Nanobody substitutions against phosphoinositide phospholipase C

The target is phosphoinositide phospholipase C: MGRILNPYSRAPPGPSTSLVGYPAPASPGPGLPISQDVLLMQKGTMMRKVRSKNWKKLRYFRLQEDGMTISHARQVGARAKASFSISDVETVRNGHESELLRSLAEEFPLEQGFTIVFHGRRSNLDLVANNVEEAQIWMKGLQLLVDFVTNMDQQERLDQYRAGWSQNGDQSH

The starting nanobody, numbered sequentially along its chain, is: QVQLQESGGGLVQPGGSLRLSCAASGSVSGISYMGWYRQPPGKQREWVATILGGILELYADSVKGRFAISRDNAKNTVYLQMNDLKPEDTAVYYCNANEGGALSWGQGTQVTVSS

Here is the predicted structure of the unmutated complex.
């Protein structure tokens, strides 16, 4: 079984046609990185929302223009059924970390699946993209957005603590 | 690790413009986002603008339509174009960058908006 040295070491098979219309980076130098992921999320993606082995529905997911709200609808152009803020998201997990998505591995490659985990007691959102490339776009773009919000929240808490401590500390001496 | 150097601060009249620069050096290939914070006199530091993935621009409500964040890849530099400046924009402006989950900060540049 020589498949491990294997032709799948080529890049994920996703066609670059979903990226048509975005210019390649102009300079190959050490410049600041460019990621099209968040712009592609703003264009939107049809993905399967999965709640059970027998409940898998196509929904149109997009990052709204504010760059911080994700909405979904039954189809392109439909009124959004629901939305959530990036600030609601605790983490993003790949599909093999979901018991439900693993149970569907004979129907979809696990690399096409991912899970959005929310803060608090809100149920996870299990999703299956149309291909591995689209799953990677959403996982990486979501993680970038979650990192940004988490860092903002942490910095705001630190700044509030320092301001409060400085006022109290000066007066107590 | 990333090192950041701000420049372009100064004294400007209300309604005027300034462009701040933040030059990044070190391990710049791992930067996931860069942005600007400001600290007004006697107040907590507050977020101003961020460019995520080198492409998605986000702004605080107080500066939308007046400020624009941009980048120059050849110079590893992020800019903040500040137009229609107001006295409440007076602050020390700090650049930051996220690389591998670690935030780096510049030393700050003073912007004073006063007649």
């Amino acid at each position: 079984m020589g498949r491990i040295l294997n032709p799948y070491s080529r890049a994920p098979p996703g066609p670059s046609t979903s990226l048509v219309g975005y210019p390649a980076p102009a300079s190959p130098g050490p410049g600041l990185p460019i990621s099209q992921d968040v712009l592609l999320m703003q264009k939107g993606t049809m993905m399967r929302k999965v709640r059970s082995k027998n409940w898998k529905k196509l929904r149109y997911f997009r990052l709204q223009e504010d760059g911080m709200t994700i909405s979904h609808a039954r189809q392109v152009g439909a009124r959004a059924k629901a939305s959530f803020s990036i600030s609601d998201v605790e983490t993003v997990r790949n599909g093999h970390e979901s018991e439900l998505l693993r149970s569907l591995a004979e129907e979809f490659p696990l690399e096409q699946g991912f899970t959005i985990v929310f803060h608090g007691r809100r149920s996870n959102l299990d999703l299956v993209a149309n291909n591995v490339e689209e799953a990677q776009i959403w996982m990486k773009g979501l993680q970038l957005l979650v990192d940004f919000v988490t860092n903002m929240d942490q910095q705001e808490r630190l700044d509030q603590y320092r301001a409060g401590w400085s006022q109290n500390g000066d007066q107590s001496h | 690790q990333v090192q950041l150097q701000e420049s372009g601060g100064g004294l400007v009249q209300p309604g005027g413009s300034l462009r701040l620069s933040c030059a990044a050096s070190g391990s710049v290939s791992g930067i996931s986002y860069m942005g600007w914070y400001r600290q007004p006199p006697g107040k907590q530091r507050e977020w101003v603008a961020t460019i995520l993935g080198g492409i998605l621009e986000l702004y605080a409500d107080s500066v939308k339509g007046r400020f624009a964040i941009s980048r120059d890849n050849a110079k590893n530099t992020v800019y903040l174009q500040m137009n229609d400046l107001k006295p409440e924009d007076t602050a020390v402006y700090y650049c930051n960058a996220n690389e591998g989950g670690a935030l780096s900060w510049g030393q700050g540049t003073q912007v004073t908006v006063s007649s």

All structures and binding outcomes here are computed predictions, not measurements.

Round 1 makes V28W/G53R/N98L/L103F in the binder. V28 grazes target P30, L32 and P33, G53 shares a backbone hydrogen bond with target S35, N98 hydrogen-bonds to target N151, and L103 rests against N151. Predicted affinity is far lower, and no reliable pose emerges. Added bulk or the loss of N98's polar group could be responsible. The starting sequence remains the working design.

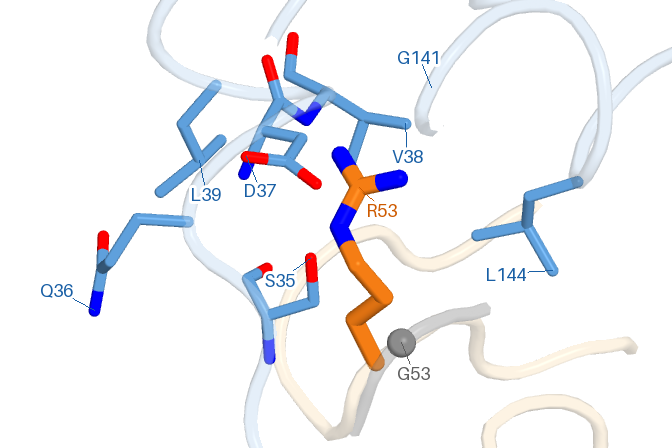
G53R is shown near target S35, V38 and L144, with the old side chain gray, the new one orange and target residues blue. Dashes in these pictures mark polar contacts in a single prediction; the discussion ignores those that don't recur across predictions.

Round 2 tries S32A/Y33S/T50I/I55V. S32 brushes target L144, Y33 and T50 lie against target F148, Y33 also bonds to N151, and I55 meets target L39. The set is predicted to destabilize the complex severely and is dropped. The binder has no dependable placement, perhaps because serine cannot cover the surface that the tyrosine ring does.

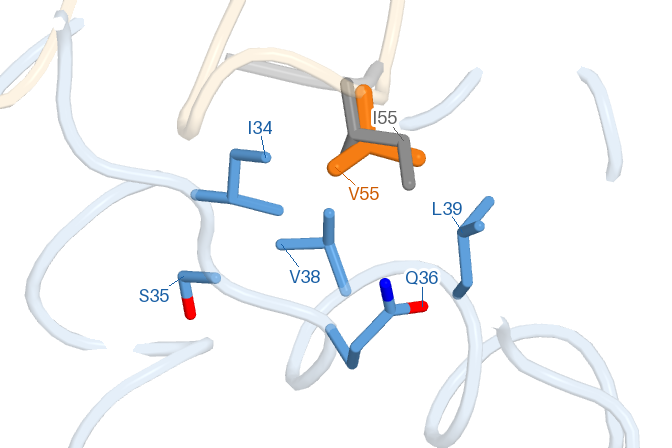
I55V is shown near target V38 and L39.

Round 3 introduces S29W/S32L/T50W/L56W. The serines lightly touch target P33 and L144, respectively, while T50 contacts target F148 and L56 contacts target V38. Predicted affinity falls sharply, so none is kept. Without a trustworthy pose, crowding from the larger side chains is only a guess.

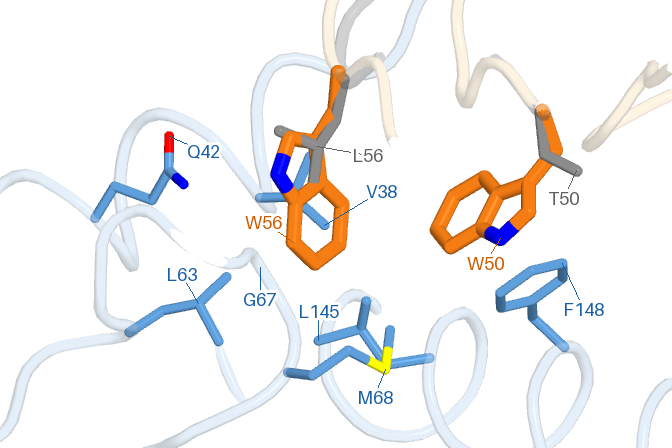
L56W and T50W are shown near target V38, M68 and F148.

Round 4 tests N98H, replacing a CDR3 residue that hydrogen-bonds to target N151. This alone is predicted to destabilize the complex greatly, and it is set aside. Histidine hardly reaches N151, and the binder shifts, gaining contact with target G67 but losing M34 on target L32 and R71 on target I34. Leaving N151 without this partner may contribute.

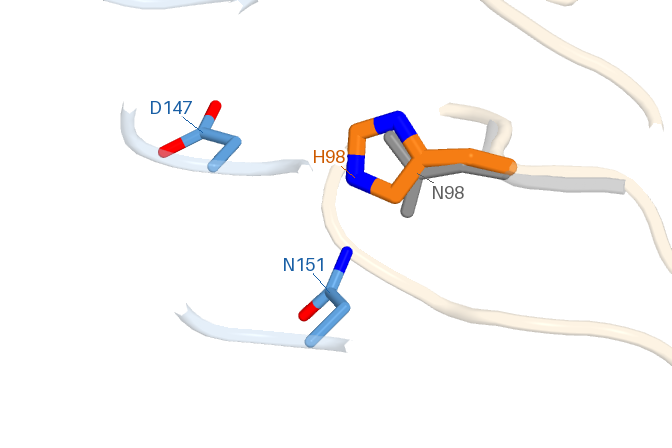
N98H is shown beside target D147 and N151.

Round 5 makes V28W in CDR1, where valine skims the target loop at P30, L32 and P33. Predicted affinity is much lower, and valine stays. Tryptophan packs along target P30 to L32 and bonds to the G31 backbone, but the binder moves. Despite other new contacts, it loses the N98 bond to target N151 and the packing of M34 and Q44. The local gain seems to cost a better overall fit.

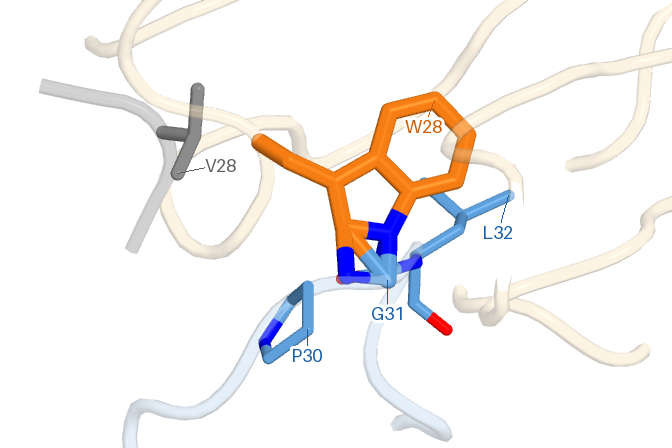
V28W is shown beside target P30, G31 and L32.

Round 6 tries G53A in CDR2, at the backbone hydrogen bond to target S35. Predicted affinity is essentially unchanged, and glycine is retained. The pose shifts, but alanine keeps the bond and adds packing on S35. A methyl group evidently fits without adding much.

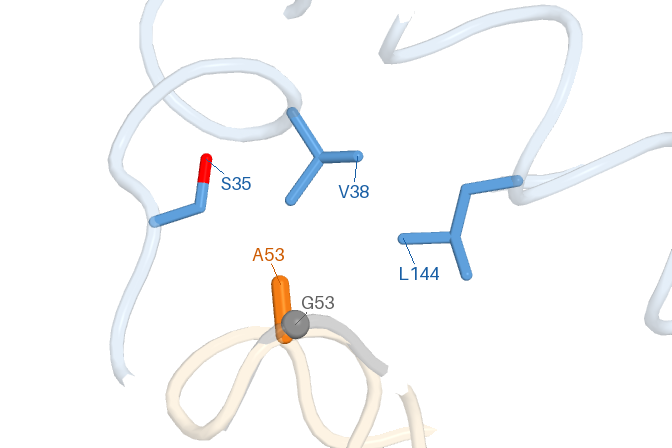
G53A is shown near target S35, V38 and L144.

Round 7 combines I31L/Y33W/L52H/L58T. I31 grazes target L32 and P33. Y33, L52 and L58 all contact target F148, with Y33 also bonding to N151 and L52 reaching L144. The combination is predicted to destabilize the complex badly and is discarded. No credible pose results, possibly because histidine and threonine bring polar groups to a hydrophobic patch.

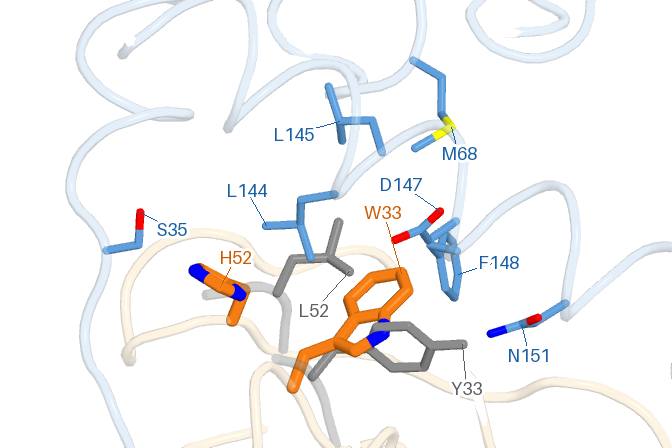
Y33W and L52H are shown near target L144, F148 and N151.

Round 8 makes S29A/Y33H/I55D/L58I. S29 brushes target P33, Y33 engages target F148 and N151, I55 lies on target L39, and L58 on F148. Predicted affinity drops steeply, leaving the working design as it is. The pose is uncertain, though a charged aspartate against a leucine is one plausible liability.

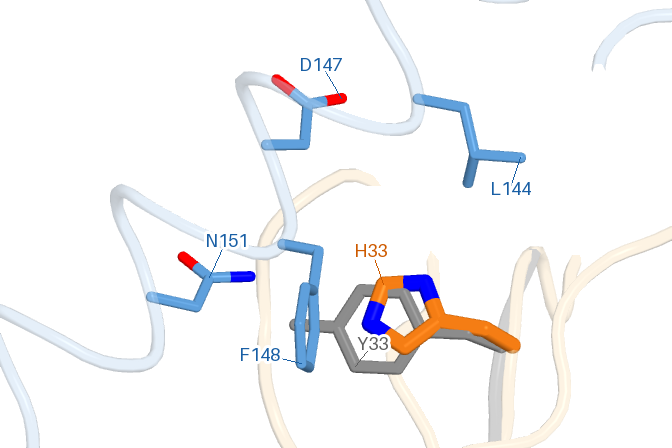
Y33H is shown near target F148 and N151.

Round 9 tests I55V by itself, trimming the CDR2 side chain that sits on target L39. It is predicted to stabilize the complex and joins the working design. Valine still packs on L39, while the pose shifts and binder Q44 leaves target A163. The contacts do not explain the gain, but the result suggests that round 2's loss involved the accompanying substitutions.

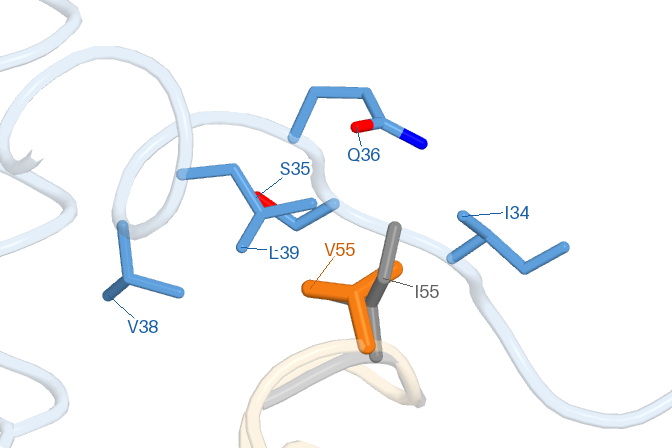
I55V is shown beside target V38 and L39.

Round 10 tries L103R in CDR3, where leucine rests on target N151. Predicted affinity is lower, so arginine is not adopted. It keeps that packing and bonds to target Q155, while binder N98 loses its bond to N151. Arginine supplies no replacement bond to N151, which may matter.

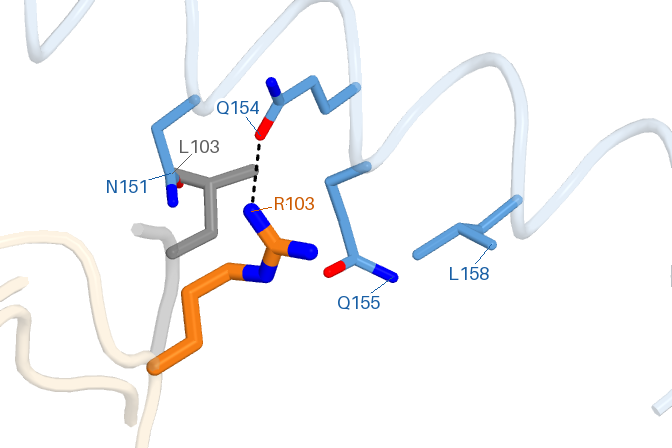
L103R is shown beside target N151 and Q155.

Round 11 introduces G26L/S32M/Y33H/L56T. G26 has no consistent target contact, S32 grazes target L144, Y33 engages target F148 and N151, and L56 meets target V38. These are predicted to destabilize the complex heavily and are abandoned. No convincing pose forms, and reduced hydrophobic cover at binder positions 33 and 56 is a possible cause.

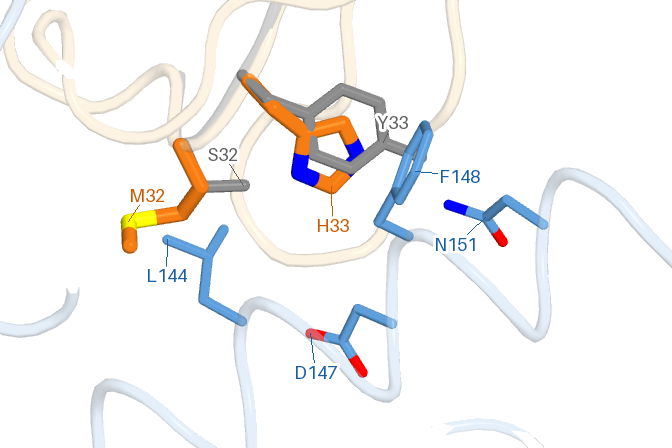
Y33H and S32M are shown near target L144, F148 and N151.

Round 12 makes L103D, again replacing the leucine against target N151. Predicted affinity holds about level, and the working design keeps leucine. Aspartate bonds to both target N151 and Q155, and binder R45 gains a bond to Q155. Meanwhile N98 loses its N151 bond and W105 leaves Q155, so gains and losses probably cancel. Unlike arginine, aspartate takes over as N151's partner.

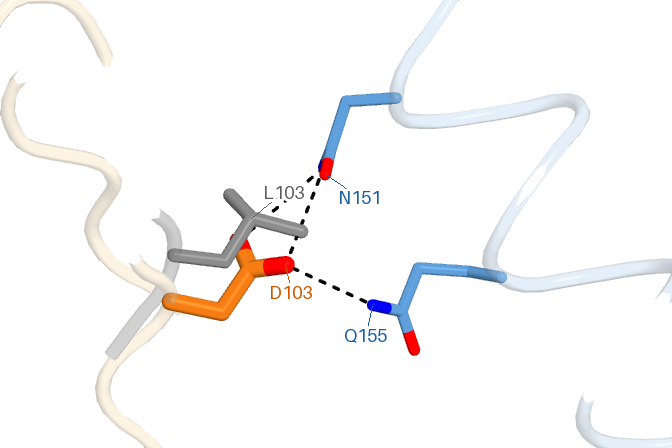
L103D is shown beside target N151 and Q155.

Round 13 combines S27A/V28P/Y33E/L103I. S27 makes no regular contact, V28 skims target G31 to P33, Y33 engages target F148 and N151, and L103 lies on N151. Predicted affinity is far lower, and the set is dropped. There is no reliable pose to inspect, but glutamate would trade an aromatic ring for a negative charge near target D147.

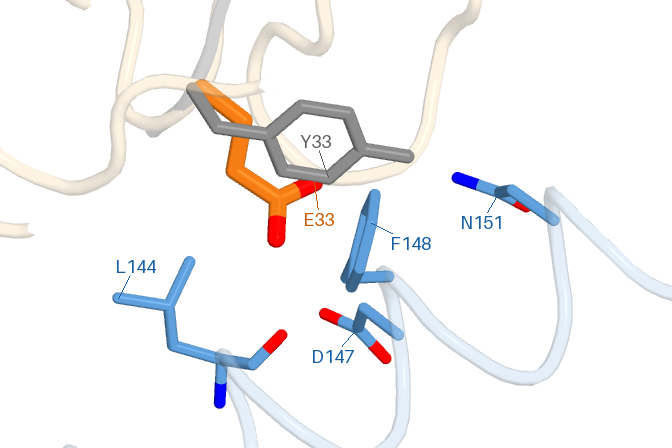
Y33E is shown near target D147, F148 and N151.

Round 14 tries Y33W/L52I/N98H/L103D. Y33 and L52 share target F148, and L52 also touches L144. Y33 and N98 bond to target N151, against which L103 packs. Together these are predicted to stabilize the complex, and all enter the working design.

Tryptophan spans target L144, D147, F148 and N151, and isoleucine adds L145 to the old leucine's contacts. H98 scarcely touches N151, but D103 bonds to N151 and Q155. Binder R45 gains a bond to Q155 as W105 leaves it. Broader hydrophobic cover may drive the gain, with D103 compensating for N98H, which is costly alone. No single substitution can be credited, and Y33W also appears in round 7's poorly predicted set.

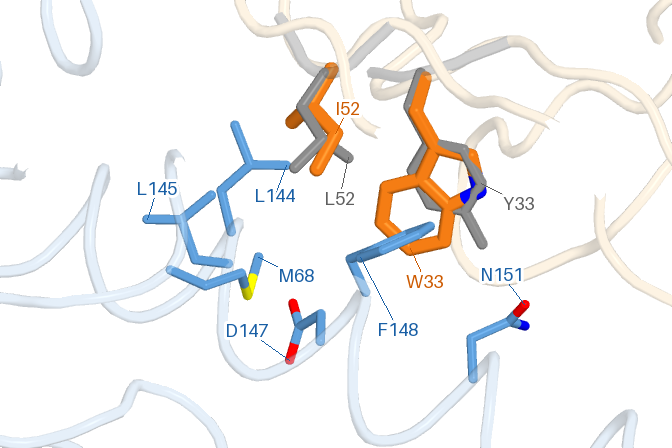
Y33W and L52I are shown beside target L144, L145, F148 and N151.

Round 15 makes W33L/I52Y/G53M/L56H. W33 and I52 cover the target helix around L144 and F148, G53 bonds to the target S35 backbone, and L56 touches target V38 and G67. Predicted affinity falls a long way, so the working design stands. The binder finds no dependable pose, perhaps because position 33 shrinks while the CDR2 side chains grow bulkier or more polar.

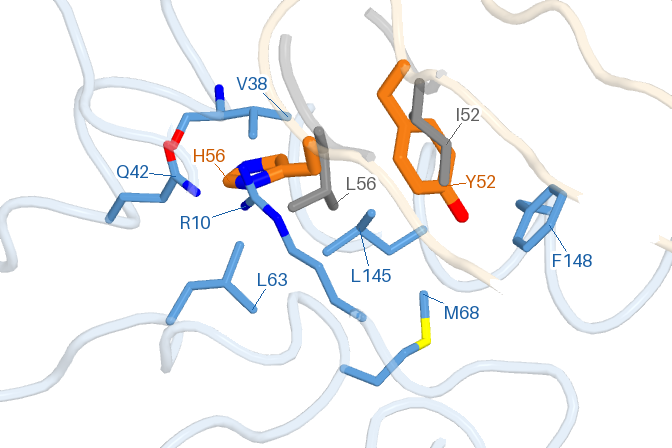
L56H and I52Y are shown near target V38, L145 and F148.

Round 16 tests L58I in CDR2, where leucine contacts target G67, M68 and F148. The predicted stability of the complex barely changes, and leucine stays. Isoleucine gives up G67 but keeps M68 and F148, suggesting that those hydrophobic contacts suffice.

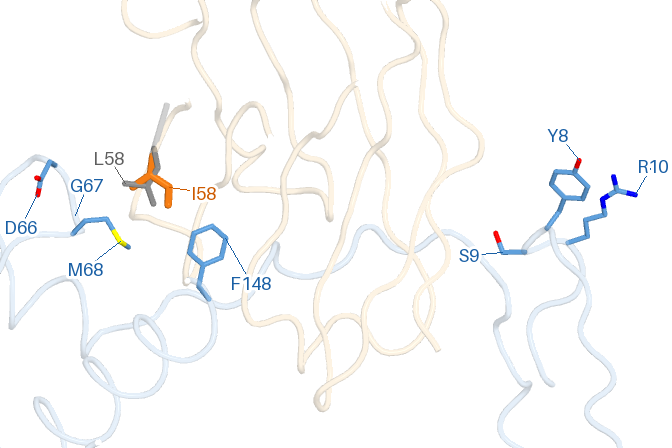
L58I is shown beside target G67, M68 and F148.

The best design overall carries Y33W/L52I/I55V/N98H/L103D, with a confidently modelled interface and much higher predicted affinity than the start: QVQLQESGGGLVQPGGSLRLSCAASGSVSGISWMGWYRQPPGKQREWVATIIGGVLELYADSVKGRFAISRDNAKNTVYLQMNDLKPEDTAVYYCNAHEGGADSWGQGTQVTVSS

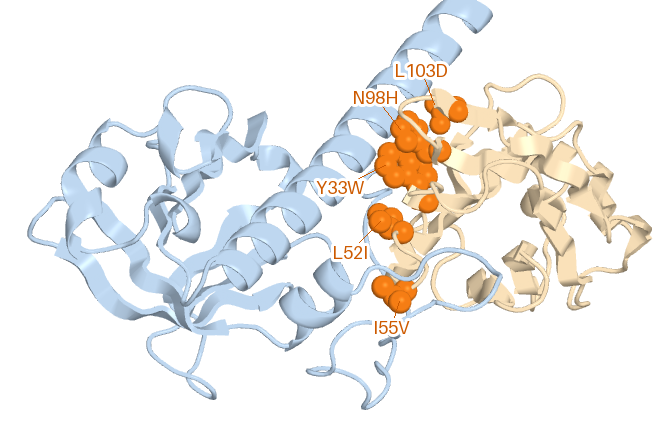
The final complex shows the target in pale blue, the binder in pale orange and the substituted side chains as orange spheres.

The predictions favor hydrophobic cover of the target helix bearing L144, L145 and F148. Binder W33, W47, T50, I52 and L58 surround F148, with a large aromatic favored at 33 and aliphatic side chains at 52 and 58. V55 and L56 cover target V38 and L39, and valine is preferred to isoleucine at 55. Glycine or alanine at 53 preserves the backbone bond to target S35.

Target N151 appears to want a hydrogen-bond partner, which D103 provides while also reaching Q155. Framework R45 forms a salt bridge with target D159, and Q44 bonds to that residue's backbone, although neither binder position is varied.

The predictions disfavor tryptophan at 28, arginine at 103, and N98H alone. Sets that shrink residue 33 or put polar or much bulkier groups into CDR2 also fare poorly, though their individual effects remain unresolved. An added contact is worth judging by what the rest of the interface gives up for it.